Client: The target is an exosome protein from a Desulfurococcaceae archaeon: MANSREIKRRKVEVSHVEITAFCHATEDCSRVEYSMKNLLPEDLRLKLSPVVKQEKGYYGNPIVIMTLRVDDSPLALSIVKYVASRLEESEKRILRITSSLRYDSREKKFTMRFSKQSLFRDKFTLADTDDIVKFTIYLKNIKSQRELDEFLIENNLVA

The starting minibinder is: MRTLAERLAERLRQRRPDLPAETAEELGRRLAAFLGALRERGSRVFEVIRTPEDFERILDRAIELLDQ

Structure prediction before any mutation:
């Protein structure tokens, strides 16, 4: 007769996303920006631009840090879905078996590292090296590894 | 004598005998490279990996995700 109602759980949501890359002294930063923007749906590439900051590296060499941040939660989710649509099954399998090691539970963020060179060629290849474009998904309403797994599956980020 | 990638591939095949051998070998190589990169970056995950058994627990968890 009457259904027991569970306490409504707030669903895991994307809070915001960040795309981050270094531009080294020997690189053309417009090409790095192009690689970063290939993570965005085409209709957003002219609307969004990274913030560019110059910093000092470990030995005082100049390093340019480029950061593209999207705080609008629905827009951030659309970027996540775009990235998911571009990942091949082999990359999604790698994400599945490494997912707990890509998640920082203190900051509630899930990080993917893409080959900068592959992104320039519009190919979404996960990389384990230091010359990458970093895509970071910040989450809210997340309490457990199980909820992370559900989020990744629901958004087609893993296979 | 066996590389990490080879050990990972063997365990993947044991847990998922339905995976093609070349898929298990590819996953083993990719996971080994990923773990090596985490170690080189000084990832906090390696602050808690102090014994071979700690490493095996991480590996078993990764493989369990494939079984789901």
């Amino acid at each position: 007769m009457a259904n027991s109602r569970e306490i409504k759980r707030r669903k895991v949501e994307v809070s915001h996303v960040e795309i981050t890359a270094f531009c080294h002294a020997t690189e053309d930063c417009s090409r790095v920006e192009y690689s970063m923007k290939n993570l965005l749906p085409e209709d957003l590439r002219l609307k969004l631009s990274p913030v560019v900051k110059q910093e000092k590296g470990y030995y005082g060499n100049p390093i340019v840090i480029m950061t593209l941040r999207v705080d609008d939660s629905p827009l951030a989710l659309s970027i996540v879905k775009y990235v998911a649509s571009r990942l091949e099954e082999s990359e999604k399998r790698i994400l599945r078996i490494t997912s707990s090691l890509r998640y920082d539970s203190r900051e509630k963020k899930f990080t993917m590292r893409f080959s900068k060179q592959s992104l320039f060629r519009d190919k979404f290849t996960l990389a384990d090296t230091d010359d990458i474009v970093k895509f970071t998904i910040y989450l809210k309403n997340i309490k457990s590894q199980r909820e992370l797994d559900e989020f990744l599956i629901e958004n087609n980020l893993v296979a | 004598m066996r590389t990490l990638a080879e050990r990972l591939a063997e365990r993947l095949r044991q847990r998922r005998p339905d995976l093609p051998a070349e898929t298990a070998e590819e996953l083993g190589r990719r996971l080994a490279a990923f773990l090596g990169a985490l170690r080189e970056r000084g990832s906090r995950v390696f602050e808690v990996i102090r014994t071979p058994e700690d490493f095996e627990r991480i590996l078993d968890r990764a493989i369990e995700l494939l079984d789901q």

Where do they meet?

Consultant: Binder helices 2, 3 and 4 cover a largely helical patch, including the target's hydrophobic I94, I97 and L101, with charged residues around it. All structures and binding changes here are computational predictions, not experimental observations.

Client: What does L27→F do in the binder's helix 2?

Consultant: Predicted affinity decreases. Leucine rests against target R93, I94 and I97, whereas phenylalanine keeps only I97, which binder L31 stops touching. The rigid ring probably fits less well.

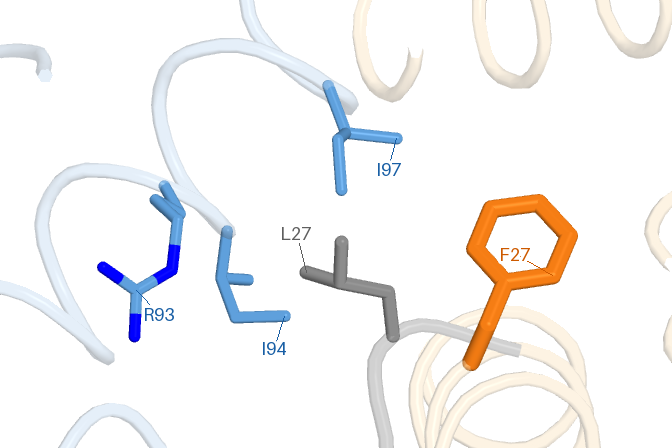
L27→F beside target R93, I94 and I97, with the old side chain gray, the new one orange and target residues blue. Throughout, dashed lines are the polar contacts of just the one model drawn; only those that persist from model to model count as bonds in the text.

Client: And R41→K with R44→M, in helices 2 and 3?

Consultant: The modelled interface deteriorates sharply, with no reliable placement of the binder. Both arginines lie near positive target residues, R113 and R106 respectively, but R41 also packs against R113, and R44 pairs with target D104. Methionine cannot form that salt bridge, though either substitution could be responsible.

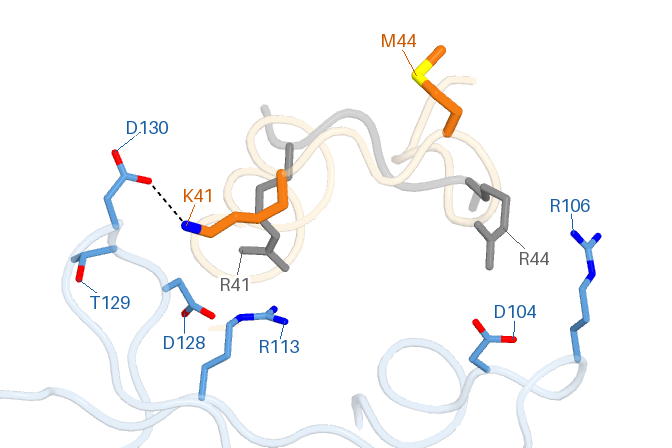
R41→K and R44→M near target D104, R106, R113 and D128.

Client: What about L27→V with A33→M, both in helix 2?

Consultant: Predicted affinity is lower. The shorter valine keeps target I97 but loses R93 and I94, while methionine, like alanine, only grazes target D128. Binder R44's salt bridge and L65's hydrogen bond to the backbone of target R96 also disappear.

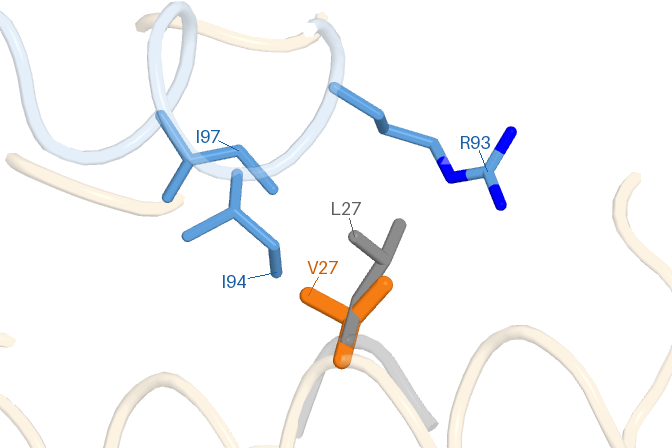
L27→V beside target R93, I94 and I97.

Client: Suppose F34→V in helix 2 accompanies L65→V in helix 4.

Consultant: Predicted affinity is essentially unchanged. F34 spans target T98, L101 and R102; valine reaches only T98. The binder shifts, and position 65 trades its hydrogen bond with target R96 for packing across R93, R96 and I97. A loss and a gain may be cancelling.

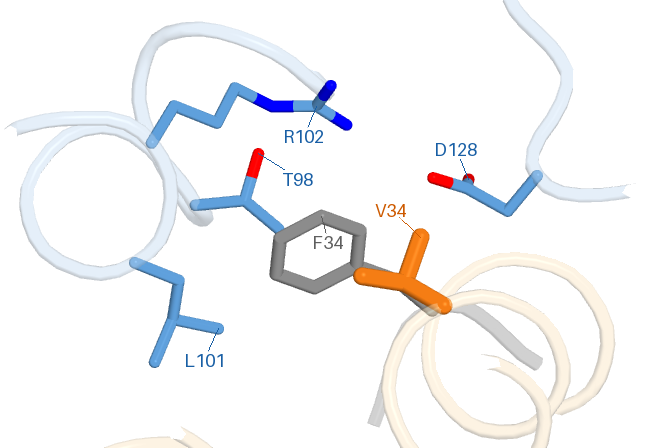
F34→V near target T98, L101 and R102.

Client: And F34→V paired with A33→E?

Consultant: Predicted affinity decreases steeply, and no dependable binding arrangement emerges. The pair removes the ring and puts a negative charge near target D128, but this variant cannot separate those effects.

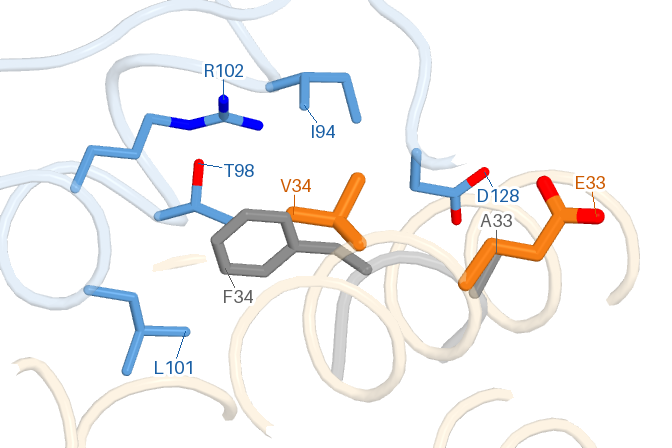
F34→V and A33→E near target T98, L101, R102 and D128.

Client: How does A37→H fare, in helix 2?

Consultant: The modelled interface deteriorates severely, leaving the binder's position uncertain. Alanine's methyl group sits against target D128, where there may be little room for a ring.

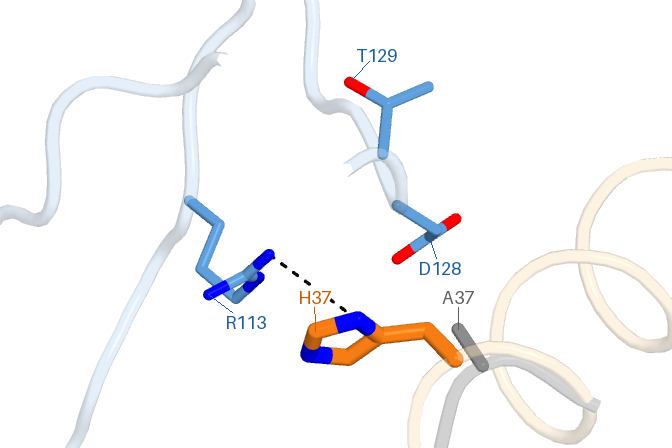
A37→H near target R113, D128 and T129.

Client: What happens with V45→N and V48→K in helix 3?

Consultant: Predicted affinity increases, making this variant the current lead. V45 simply packs against target L101, and V48 has no consistent contact. Both replacements touch L101 and hydrogen-bond to the target backbone, N45 at L101 and Y103, K48 at S100 and Y103. These side chains plausibly satisfy exposed backbone groups, as valine cannot, though their separate contributions are unknown.

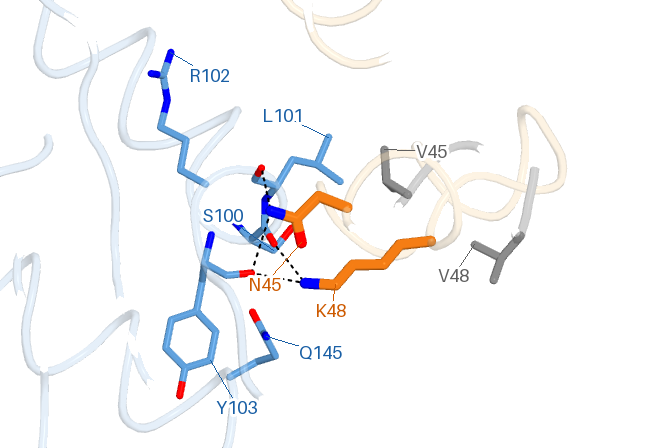
V45→N and V48→K beside target S100, L101 and Y103.

Client: On that lead, what do R30→Q and F34→D do in helix 2?

Consultant: Predicted affinity is much lower, with no credible docking. R30 forms a salt bridge with target E91 and leans on I94. Glutamine removes its charge, while aspartate puts a carboxylate where F34 covers T98 and L101, probably a costly place to bury one.

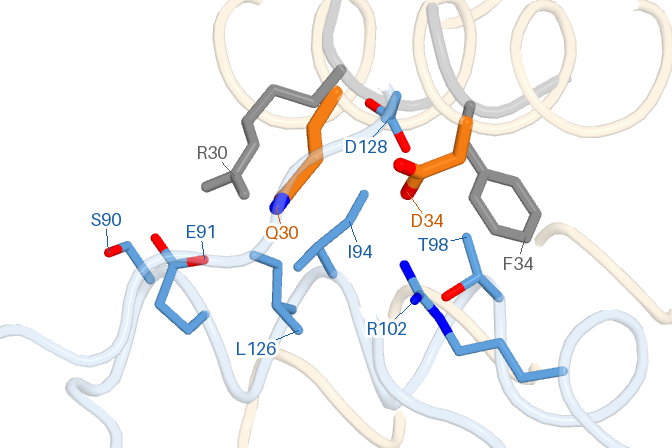
R30→Q and F34→D, superposed on the earlier design's pose, near target E91, I94, T98 and R102.

Client: What about A37→I?

Consultant: Predicted affinity decreases markedly. Isoleucine keeps target D128 and adds T129, while binder R41 loses its packing on R113 and L66 leaves R96. Taken with histidine, this suggests that bulk here disturbs the fit, even when it adds contacts.

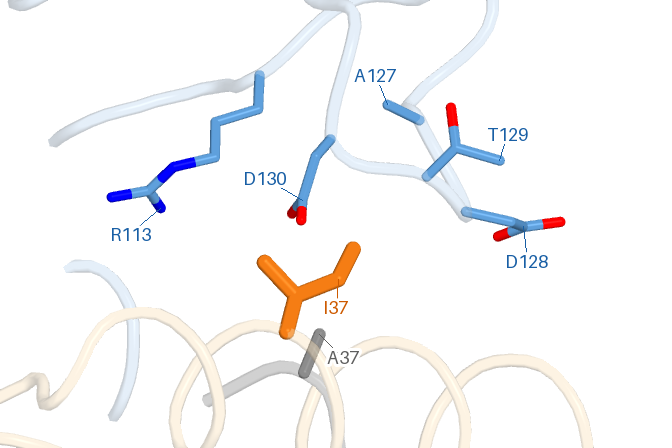
A37→I near target R113, D128 and T129.

Client: And R30→K with N45→L?

Consultant: The modelled interface deteriorates. Lysine keeps target I94 but loses the E91 salt bridge. Leucine lies along target L101 through D104, yet cannot make asparagine's hydrogen bonds. The extra packing apparently fails to repay those polar losses.

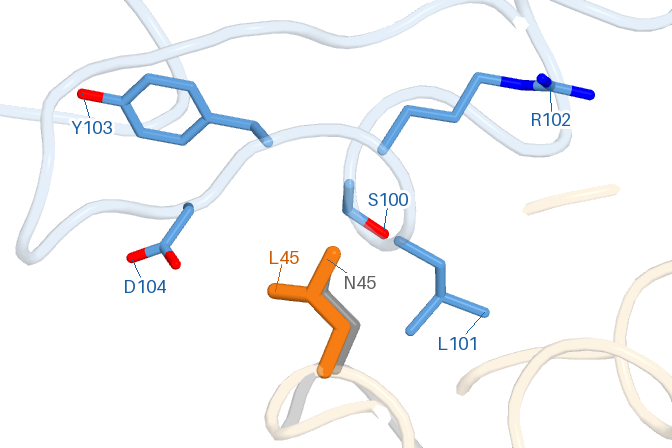
N45→L beside target L101, R102, Y103 and D104.

Client: What does L65→V do by itself?

Consultant: Predicted affinity is much higher, and this variant becomes the current lead. In the preceding lead, L65 touches target D149; valine instead settles against R93, R96 and I97. Binder R61 gains a hydrogen bond to R96's backbone despite their like charges, and A33 packs against D128. The smaller side chain may let helix 4 seat better.

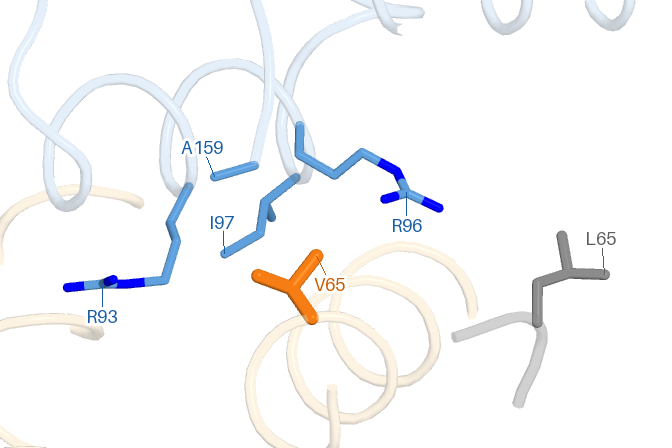
L65→V near target R93, R96 and I97, with the old binder superposed on the new pose.

Client: With V65 in place, how does F34→V fare?

Consultant: Predicted affinity is lower. Valine retains target T98 and L101 but gives up R102 and D128, and binder K48 loses its backbone hydrogen bonds and L101 contact. The ring seems to support neighbouring interactions too. This fits the idea that L65→V offset its removal earlier.

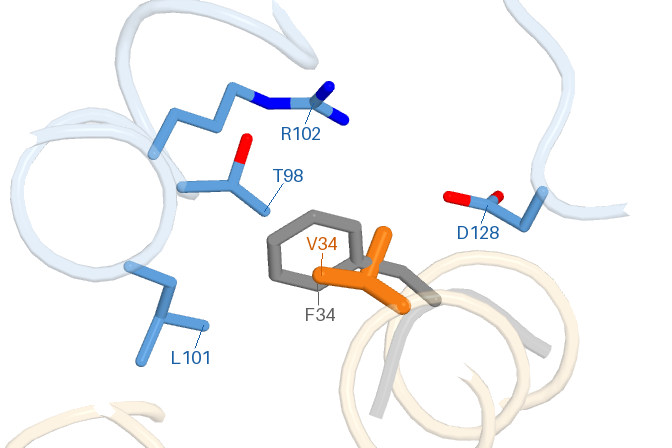
F34→V near target T98, L101, R102 and D128.

Client: Consider L31→P with L38→V, both in helix 2.

Consultant: The modelled interface deteriorates drastically, and the binder finds no convincing placement. L31 packs against target I97, and L38 against L101. Proline tends to disrupt helices and valine has less reach, so either could contribute.

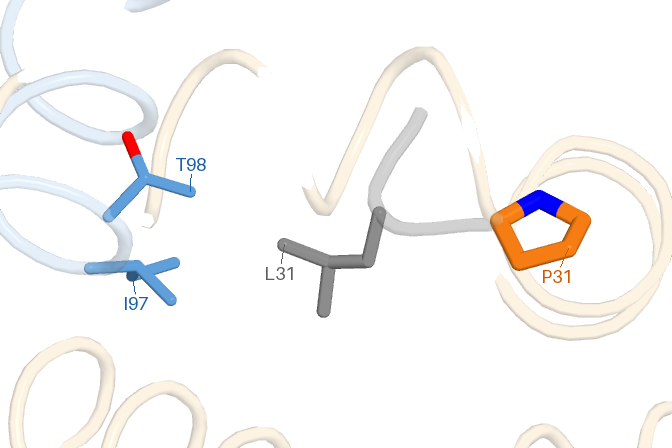
L31→P, superposed on the earlier design's pose, near target I97 and T98.

Client: And A33→E alone?

Consultant: Predicted affinity holds about level, so the current lead stays. Alanine rests on target D128, whereas glutamate only brushes it, perhaps keeping its charge in solvent. The earlier result with F34→V may therefore reflect the combination or the different starting point.

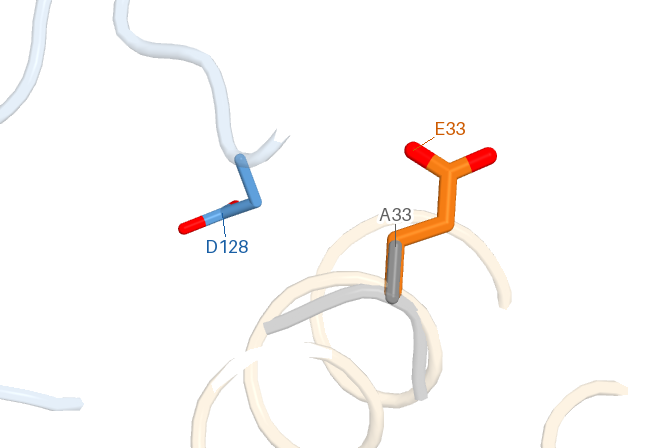
A33→E beside target D128.

Client: What about E40→R in helix 2 with I58→L in helix 4?

Consultant: The modelled interface improves, and both substitutions join the current lead. E40 has no lasting contact, but arginine hydrogen-bonds to the backbone of target D128, and its positive charge should suit that acidic loop. I58 skims target I97 and L101, leucine only I97. The new bond is a plausible explanation, though neither substitution is isolated.

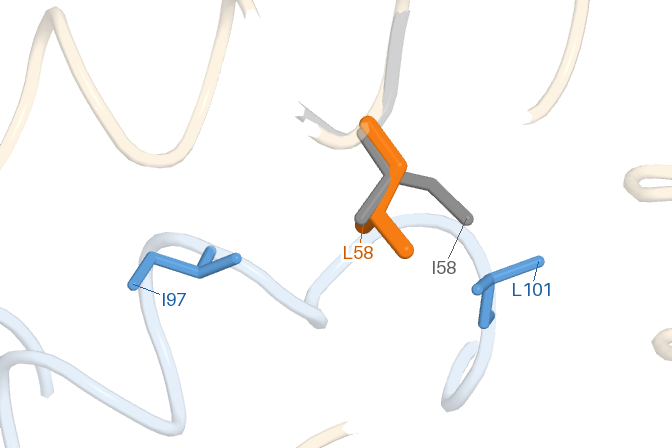
I58→L near target I97 and L101.

Client: And L31→I with N45→H?

Consultant: Predicted affinity decreases. Isoleucine keeps target I97, although binder L27 loses it. Histidine touches target L101, Y103 and D104 without asparagine's backbone hydrogen bonds. That echoes leucine at 45, but both variants carry a second substitution.

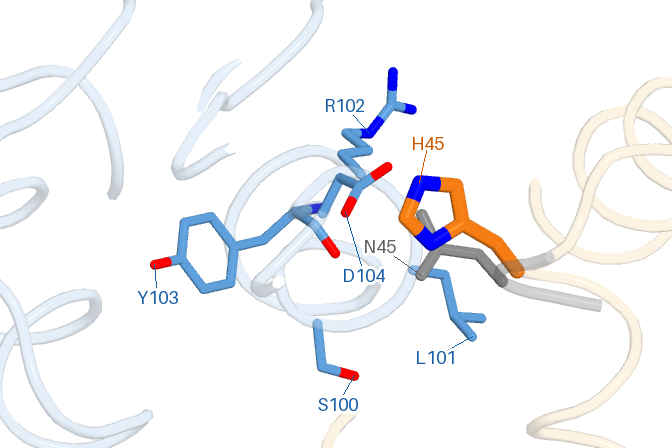
N45→H beside target L101, Y103 and D104.

Client: Which design is best overall?

Consultant: The one carrying E40→R, V45→N, V48→K, I58→L and L65→V. Its predicted affinity is much higher than the starting design's, and its interface is modelled with confidence.

Its sequence is: MRTLAERLAERLRQRRPDLPAETAEELGRRLAAFLGALRRRGSRNFEKIRTPEDFERLLDRAIEVLDQ

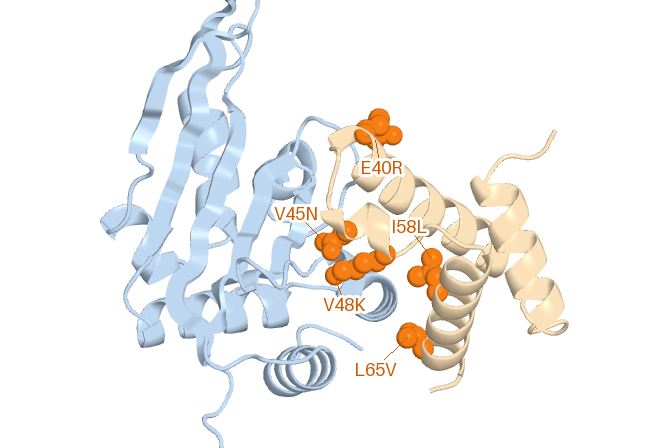
The final complex, with the target pale blue, the binder pale orange and side chains that differ from the start as orange spheres.

Client: So what does this target want from a binder?

Consultant: The predictions favor a closely fitted hydrophobic centre: binder L27 and L31 against target I97, L38 against L101, and the ring of F34 across T98, L101 and R102. They favor small side chains at 37, facing target D128, and at 65, where valine meets R93, R96 and I97.

Around that centre, they favor binder R30 pairing with target E91, and hydrogen-bond donors that reach the target backbone: R40 at D128, N45 and K48 between S100 and Y103, and R61 at R96. Support for these comes from contacts and paired substitutions, so it is less direct.

They argue against bulk at 37, a ring at 27 and shrinking 34, and more tentatively against charge at 34, proline in helix 2, replacing R41 and R44 together, or trading the hydrogen bonds at 45 for extra packing.